# Designing a minibinder against a putative pre-16S rRNA nuclease

The target was a putative pre-16S rRNA nuclease from Chlamydiota.

Target sequence: MGRLLGIDYGEARIGLALSDPNGIIASPIKAIPAKKGLKETAQAIYAELSTLEPIEKIVIGLPLLLSGKESPSSTKVRELAKYLEEIANLPIVLWDERLTTAQVERTLKEANMSRKKRVRYIDAMAAGAILQNYLDAQSFSI

Starting binder sequence: QKRKEEEKERYKEVAKEFMKDMKKRFGFGDDDEEEFMEFFMLYLRLMYEKGNPDARFFLEYFLNQ

A model of the two together, with the target as the first chain:
Amino acid sequence: MGRLLGIDYGEARIGLALSDPNGIIASPIKAIPAKKGLKETAQAIYAELSTLEPIEKIVIGLPLLLSGKESPSSTKVRELAKYLEEIANLPIVLWDERLTTAQVERTLKEANMSRKKRVRYIDAMAAGAILQNYLDAQSFSI
Amino acid sequence: QKRKEEEKERYKEVAKEFMKDMKKRFGFGDDDEEEFMEFFMLYLRLMYEKGNPDARFFLEYFLNQ
Repeated sequence: MGRLLGIDYGEARIGLALSDPNGIIASPIKAIPAKKGLKETAQAIYAELSTLEPIEKIVIGLPLLLSGKESPSSTKVRELAKYLEEIANLPIVLWDERLTTAQVERTLKEANMSRKKRVRYIDAMAAGAILQNYLDAQSFSI
Repeated sequence: QKRKEEEKERYKEVAKEFMKDMKKRFGFGDDDEEEFMEFFMLYLRLMYEKGNPDARFFLEYFLNQ
């Protein structure tokens, strides 16, 4: 069984996380800069993916509004997913992650983490949380 | 009971490998141990707050080390 890649899309930075080979636990791994275009951003993500152990599936957080309706960000995520699927030739799952990045930000601030550390960690932690939530919902992923 | 104890032992091994792998992949060096542990424990807390079923066990395991 291959690993899963988790993605937290942002206008400035892309958070990345990786599962273990058995699909049990997600680890934050890094954040990379977003590119000006979504196709170029997909190419940058693919370049990172090519440096990792084999990936069998990509999970991208879908930042819907609290109402469940599309946001500007969720529309961009859907477009990014199309480019990524074409480039990587892998299944792409869009996973509902309303409020994940804001929740991570609040958690880090409540723990008195410095702004410098929060900027370093927030996107990767959000990607980890998104991927972990997906794994937990599968229950039987090996 | 017996199944619960076997699951607990499995999760101890998973927790150890998770911590080690996360430290390595995120780029914490040996001189960054305090910063890494701060980051790691906050990630576990986030998992707990988001309802991950294993997070309580992981938090308790590492708090008691």

All structures were computer models, and their effects on binding were calculated rather than measured.

Variant 1. Phe58Ile, in the binder's third helix, was predicted to boost binding and became the current lead. The starting design could not be placed reliably on the target, whereas in the new model Ile58 rested against target Ile25. The smaller, branched side chain may have fitted this hydrophobic spot more easily.

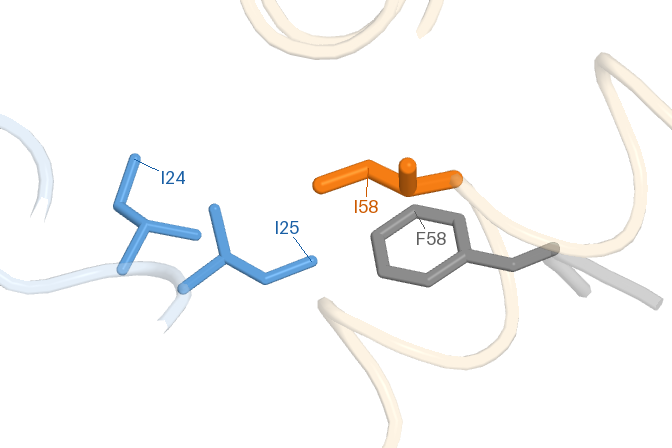
Phe58Ile is shown with the old side chain in gray, the new one in orange and target Ile24 and Ile25 in blue. These views use one predicted model apiece and draw its polar contacts as dashes; the text counts only contacts that most of the models share.

Variant 2. Val14Ile and Phe18Ala, both in the first helix, left predicted binding essentially unchanged and were not kept. Ile14 reached target Ile25 as well as Ile24, while Ala18 retained target Ile25 but lost Ser27. Elsewhere, binder Glu49 gained a hydrogen bond to target Thr107, and binder Ile58 left target Ile25. The gains and losses may have canceled.

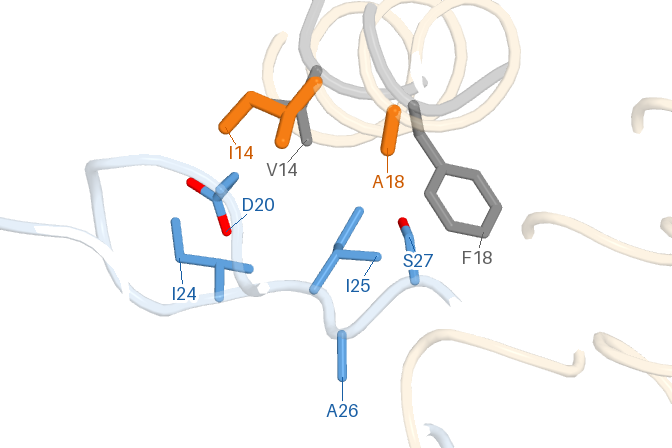
Val14Ile and Phe18Ala are shown with target Ile24, Ile25 and Ser27.

Variant 3. Tyr43Gln and Lys50Gln, in the second helix, were disfavored by the calculation and discarded. Tyr43 had hydrogen-bonded to the backbone of target Ala26 and lain against Pro28, Met125 and Gly128, whereas Lys50 had only grazed target Gln103. The variant had no dependable binding orientation. Losing the tyrosine was the likelier cause, although neither substitution was tested alone.

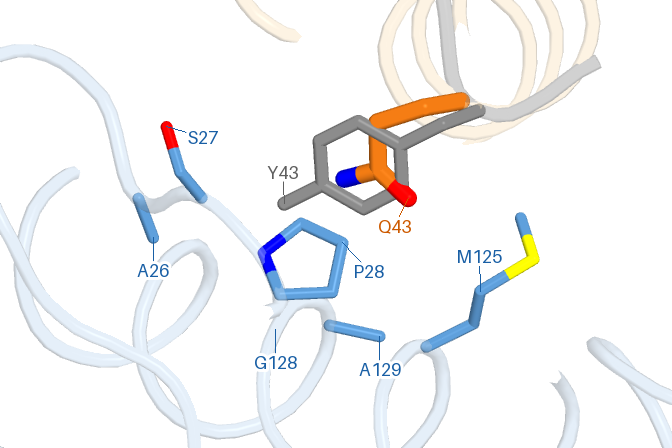
Tyr43Gln is shown with target Ala26, Pro28, Met125 and Gly128.

Variant 4. Phe18Ala, Phe26Leu and Met47Leu together came out ahead in the prediction and were carried forward. Ala18 only brushed target Ile25 and Ser27, where the ring had packed. Leu26, also in the first helix, kept target Ile29 but gave up Tyr121 and Ala124, and Leu47, in the second, stayed against target Gln132. Binder Glu49 gained a hydrogen bond to target Thr107, while binder Asp21 lost its salt bridge to target Arg3. These contacts did not readily explain the gain.

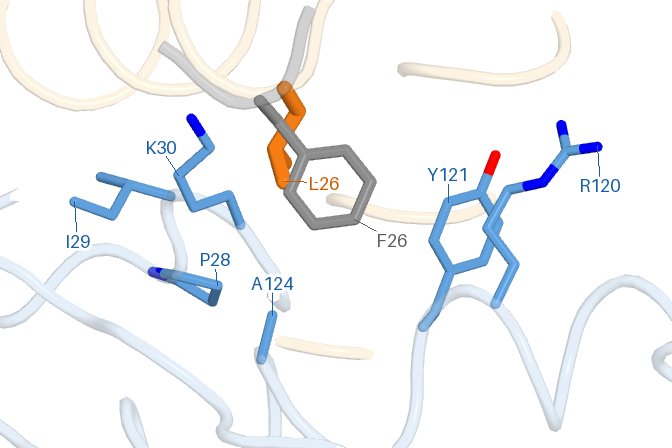
Phe26Leu is shown with target Ile29, Tyr121 and Ala124.

Variant 5. Met22Gln and Phe28Ser gave a poorer predicted binder, so the current lead stood. Met22, in the first helix, had covered target Ser27 and Pro28, and Phe28, in the following loop, had met target Tyr121. With both made polar, the model no longer settled on a clear complex, suggesting that at least one of these nonpolar side chains mattered.

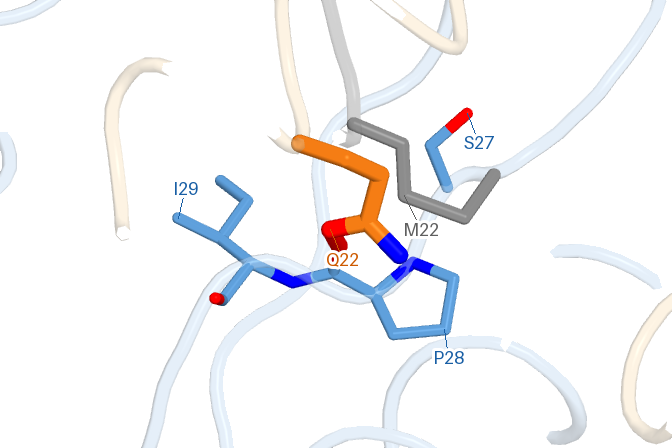
Met22Gln is shown with target Ser27, Pro28 and Ile29.

Variant 6. Asp21Lys, Leu26Gln and Leu42Trp were computed to be strongly unfavorable and were dropped. Asp21 had lightly touched target Arg3, Leu26 had met target Ile29, and Leu42, in the second helix, had sat against target Leu108 and Ala111. Afterward the binder's placement was uncertain. Repulsion from the arginine, lost hydrophobic contact and crowding by tryptophan were all plausible, but could not be separated.

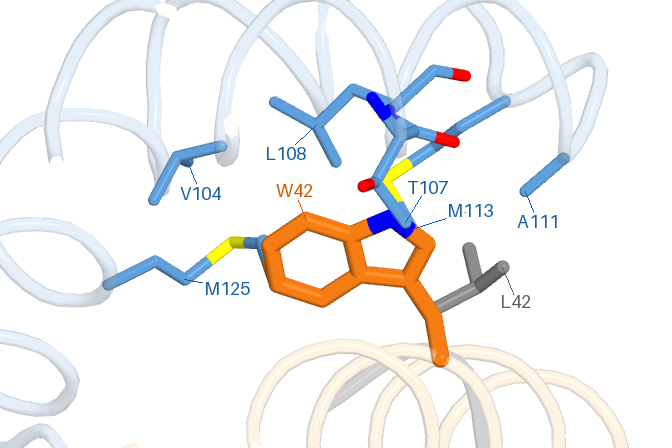
Leu42Trp is shown with target Leu108, Ala111 and Met113.

Variant 7. Arg25Tyr and Phe39Leu were favored by the calculation and entered the current lead. In the first helix, Tyr25 traded a salt bridge with target Glu53 for packing against Leu18 and Leu52, while keeping Ile29. That hydrophobic patch plausibly suited an aromatic ring. In the second helix, Leu39 retained target Tyr121 but lost Pro28 and Met125. Binder Glu17 also gained a salt bridge to target Arg3, so the benefit had several possible sources.

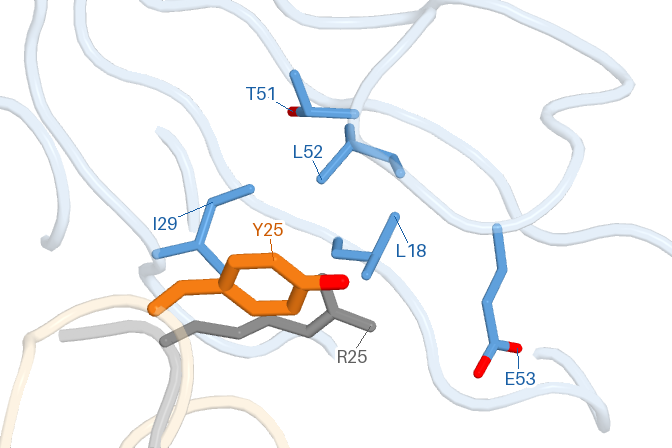
Arg25Tyr is shown with target Leu18, Ile29, Leu52 and Glu53.

Variant 8. Asp21Trp and Leu47Tyr came out far behind in the prediction and were rejected. In the current lead, Asp21 again formed a salt bridge with target Arg3, and Leu47 lay against target Gln132. The variant could not be positioned with confidence, perhaps because it removed a charge pair while adding two bulky rings.

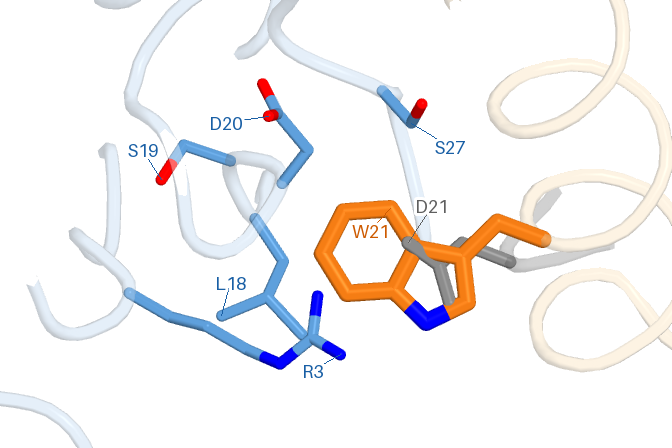
Asp21Trp is shown with target Arg3, Leu18 and Ser27.

Variant 9. Leu47Gln and Lys50Ser were predicted to diminish binding and were not retained. Gln47 still touched target Gln132, but Ser50 lost the lysine's hydrogen bond to target Gln103 and found no consistent partner. Hydrogen bonds from the binder's Ala18 backbone to target Ser27 and from binder Asn52 to target Asp136 also disappeared. Shorter reach at position 50 and greater polarity at 47 could each have contributed.

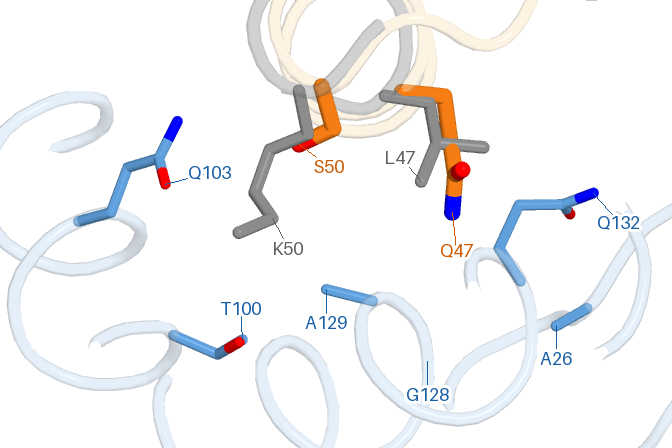
Leu47Gln and Lys50Ser are shown with target Gln103, Ala129 and Gln132.

Variant 10. Leu46Tyr and Asn52Arg produced a much poorer predicted binder, which was set aside. In the second helix, Tyr46 kept target Val104 and Thr107, added Gln103 and Ala129, and lost Met125. In the next loop, Arg52 left target Gln132, replaced a hydrogen bond to Asp136 with a salt bridge, and bonded to the Ile24 backbone. Binder Glu49 lost its hydrogen bond to target Thr107. The contacts did not explain so large a penalty, though the bigger side chains may have strained the fit.

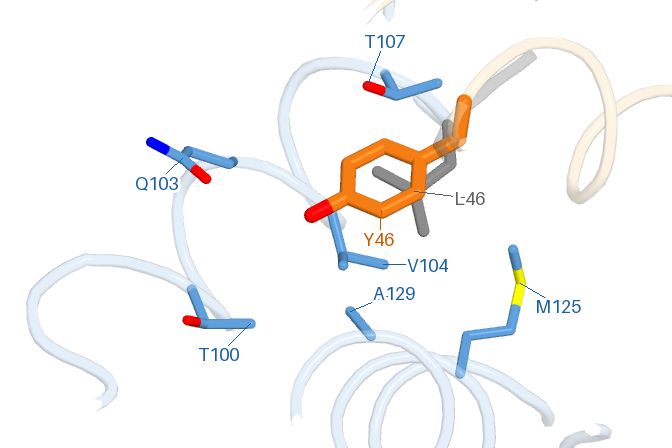
Leu46Tyr is shown with target Gln103, Val104, Thr107 and Met125.

Variant 11. Leu42Ile and Lys50Arg were computed to be favorable and were adopted. Ile42 stayed on target Ala111 and exchanged Leu108 for Met113. Arg50 preserved the hydrogen bond to target Gln103 and added packing against Ala129. Both substitutions conserved the character of the side chain, so the gain probably reflected a refinement of shape at one or both sites.

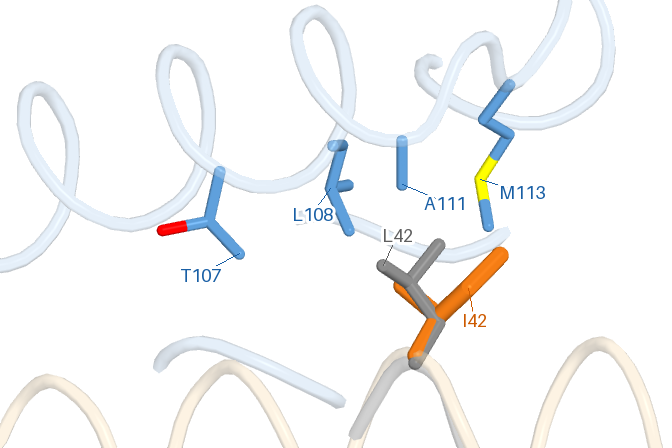
Leu42Ile is shown with target Leu108, Ala111 and Met113.

Variant 12. Arg10Phe and Val14Ile yielded a better predicted binder, which became the current lead. Arg10, in the first helix, had made no lasting contact, whereas Phe10 lay against target Ile24. Ile14 added target Asp20 and Asn22 to the valine's contacts with Ile24 and Ile25. Fuller coverage of this target loop was a reasonable explanation. Val14Ile had also appeared in the neutral variant 2, but never alone, so its share was unknown.

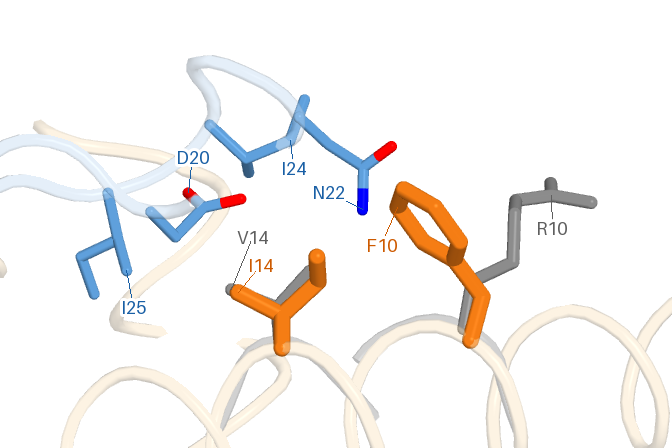
Arg10Phe and Val14Ile are shown with target Asp20, Asn22, Ile24 and Ile25.

Variant 13. Tyr25Ser and Ile42Tyr were heavily disfavored by the calculation and went no further. Ser25 kept target Ile29 but lost Leu52. Tyr42 retained target Ala111 and Met113 and added a hydrogen bond to the Asn112 backbone, while binder Glu49 lost its bond to target Thr107. Uncovering the hydrophobic patch, or accommodating a large ring at position 42, may have outweighed the new bond.

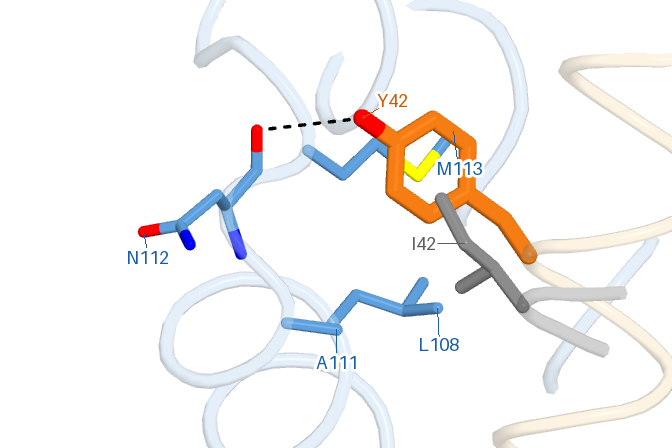
Ile42Tyr is shown with target Ala111, Asn112 and Met113.

Variant 14. Asp21Trp alone was predicted to diminish binding sharply and was rejected. The tryptophan packed against target Leu18 and Glu53 but forfeited the salt bridge to Arg3, and binder Ile14 and Glu17 lost contact with target Asn22 and Pro21, respectively. This substitution could thus have accounted for the result of variant 8. Because variant 4 had advanced despite losing the same salt bridge, the ring's bulk probably contributed to the penalty.

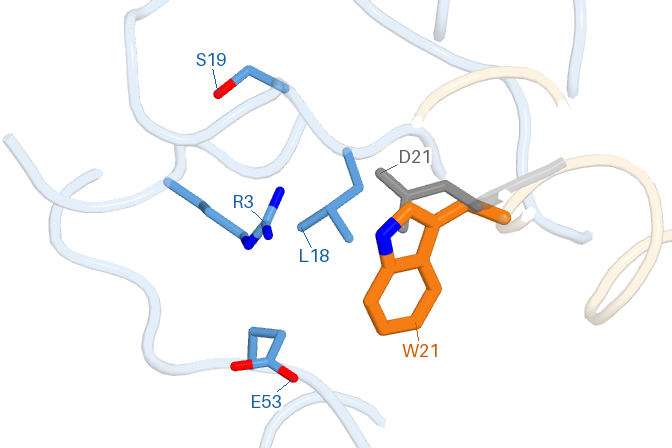
Asp21Trp is shown with target Arg3, Leu18 and Glu53.

Variant 15. Glu17Ile and Asn52Ser came out ahead in the prediction and joined the current lead. Ile17, in the first helix, kept target Pro21 and also touched Asp20, where an uncharged neighbor may have been preferable to glutamate. Ser52 maintained the hydrogen bond to target Asp136 and formed one with Gln132, which asparagine had only packed against. Binder Leu47 also reached target Ala129. Either substitution could have been responsible.

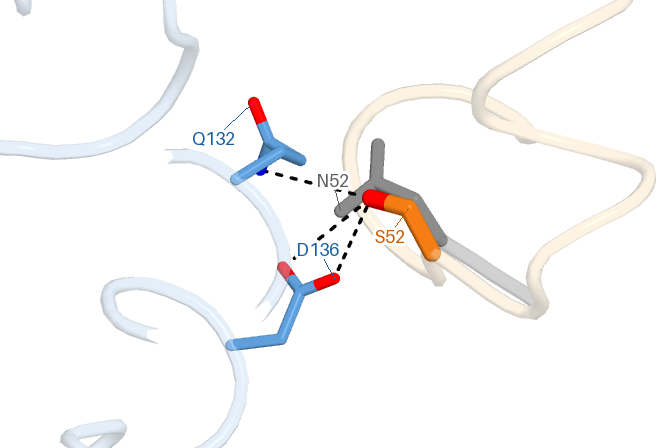
Asn52Ser is shown with target Gln132 and Asp136.

Variant 16. Phe28Tyr and Arg50Gln were computed to be about neutral, leaving the current lead in place. Tyr28 remained against target Tyr121 and added a hydrogen bond to it. Gln50 still packed against target Ala129, but hydrogen-bonded to that residue's backbone instead of to Gln103. Both sites appeared tolerant when packing was preserved, although opposing effects could not be excluded.

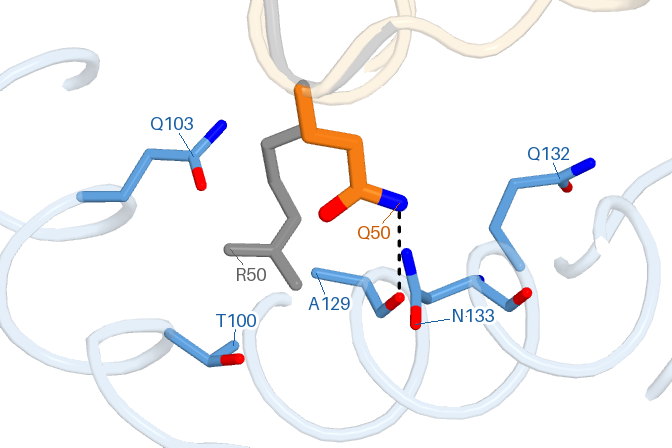
Arg50Gln is shown with target Gln103 and Ala129.

Variant 17. Ile14Thr and Leu26Val were computed to be unfavorable and were not kept. Thr14 held target Ile24 and Ile25 but lost Asp20 and Asn22. Val26 retained target Ile29 and Tyr121, and its backbone gained a hydrogen bond to that of Ile29. The smaller side chains may have packed less fully, with the added bond failing to compensate.

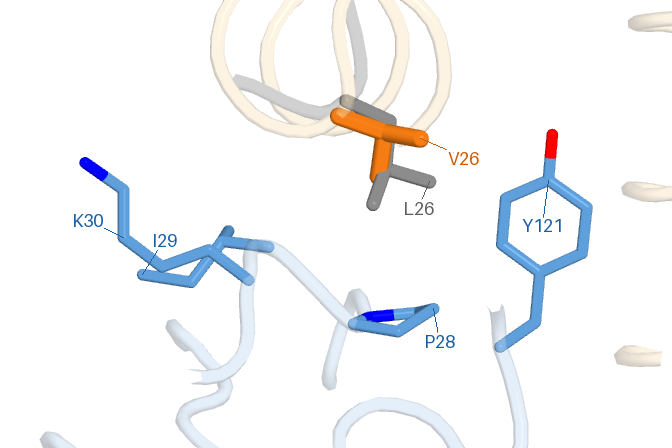
Leu26Val is shown with target Ile29 and Tyr121.

Variant 18. Leu26Trp and Glu49Ser finished roughly level with the current lead in the prediction and were not adopted. Trp26 extended beyond target Ile29 and Tyr121 to Pro28, Lys30 and Ala124, hydrogen-bonding to the Pro28 backbone, but binder Phe28 lost target Tyr121. In the second helix, Ser49 gave up a hydrogen bond to target Thr107 while removing a negative charge near Glu110. Each substitution seemed to carry both a benefit and a cost.

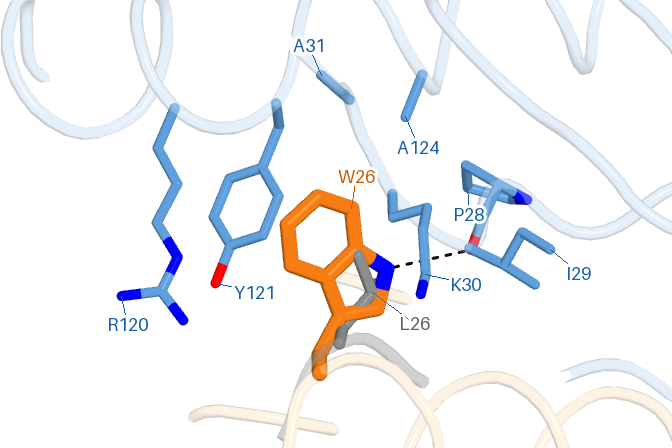
Leu26Trp is shown with target Pro28, Ile29, Lys30, Tyr121 and Ala124.

Variant 19. Met22Thr and Leu47Asn came out behind in the prediction and were discarded. Thr22 kept target Pro28 and replaced packing against Ser27 with a hydrogen bond. Asn47 retained target Gln132 but lost Ile25 and Ala129. As in variants 5 and 9, polar replacements at these positions accompanied a setback, consistent with a preference for hydrophobic side chains.

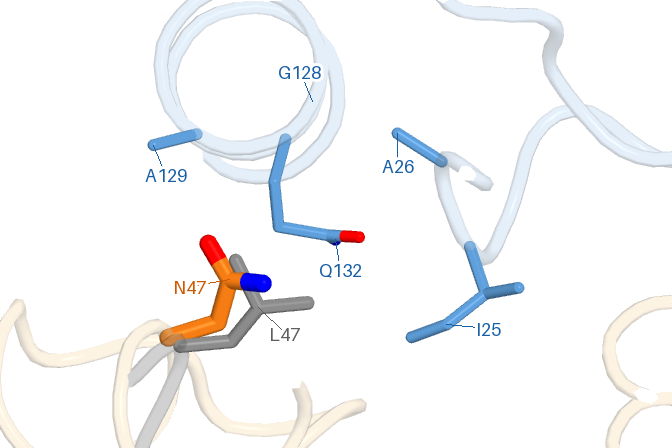
Leu47Asn is shown with target Ile25, Ala129 and Gln132.

Variant 15 was the best design overall, with a confidently modeled interface and far better predicted binding than the start. It carried Arg10Phe, Val14Ile, Glu17Ile, Phe18Ala, Arg25Tyr, Phe26Leu, Phe39Leu, Leu42Ile, Met47Leu, Lys50Arg, Asn52Ser and Phe58Ile.

Final binder sequence: QKRKEEEKEFYKEIAKIAMKDMKKYLGFGDDDEEEFMELFMIYLRLLYERGSPDARFILEYFLNQ

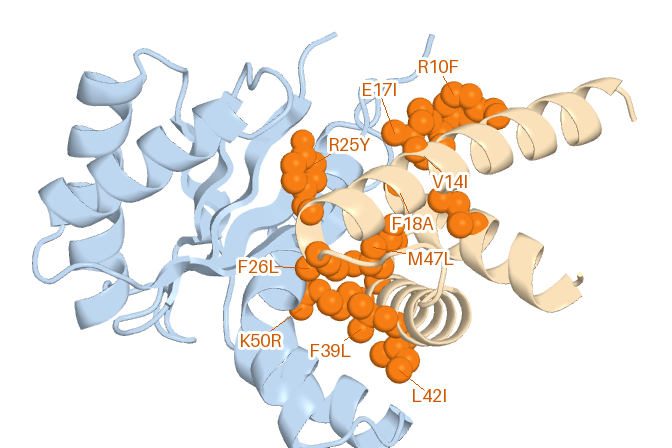
The final complex is shown with the target in pale blue, the binder in pale orange and side chains that differ from the start as orange spheres.

The predictions favored broad hydrophobic coverage of this target. Binder Phe10, Ile14, Ile17 and Ile58 covered the target loop from Asp20 to Ile25, while binder Met22, Tyr25 and Leu26 followed the target strand from Ser27 to Ile29. Against the target's helices, the binder presented Phe28 and medium-sized aliphatic side chains at positions 39, 42, 46 and 47. Binder Tyr43 spanned strand and helix, combining ring packing with a hydrogen bond to the backbone of target Ala26.

The favored polar residues were aspartate at binder position 21 facing target Arg3, a long hydrogen-bonding side chain at 50 near target Gln103 and Ala129, and serine at 52 beside target Gln132 and Asp136. The calculations argued against tryptophan at binder position 21 and, less directly because substitutions came in groups, against large rings at 42, 46 and 47 and small or amide-bearing polar replacements at 14, 22, 25, 43 and 47. Extra contacts alone did not ensure better predicted binding, which seemed to depend more on side chains of suitable size that preserved the surrounding interface.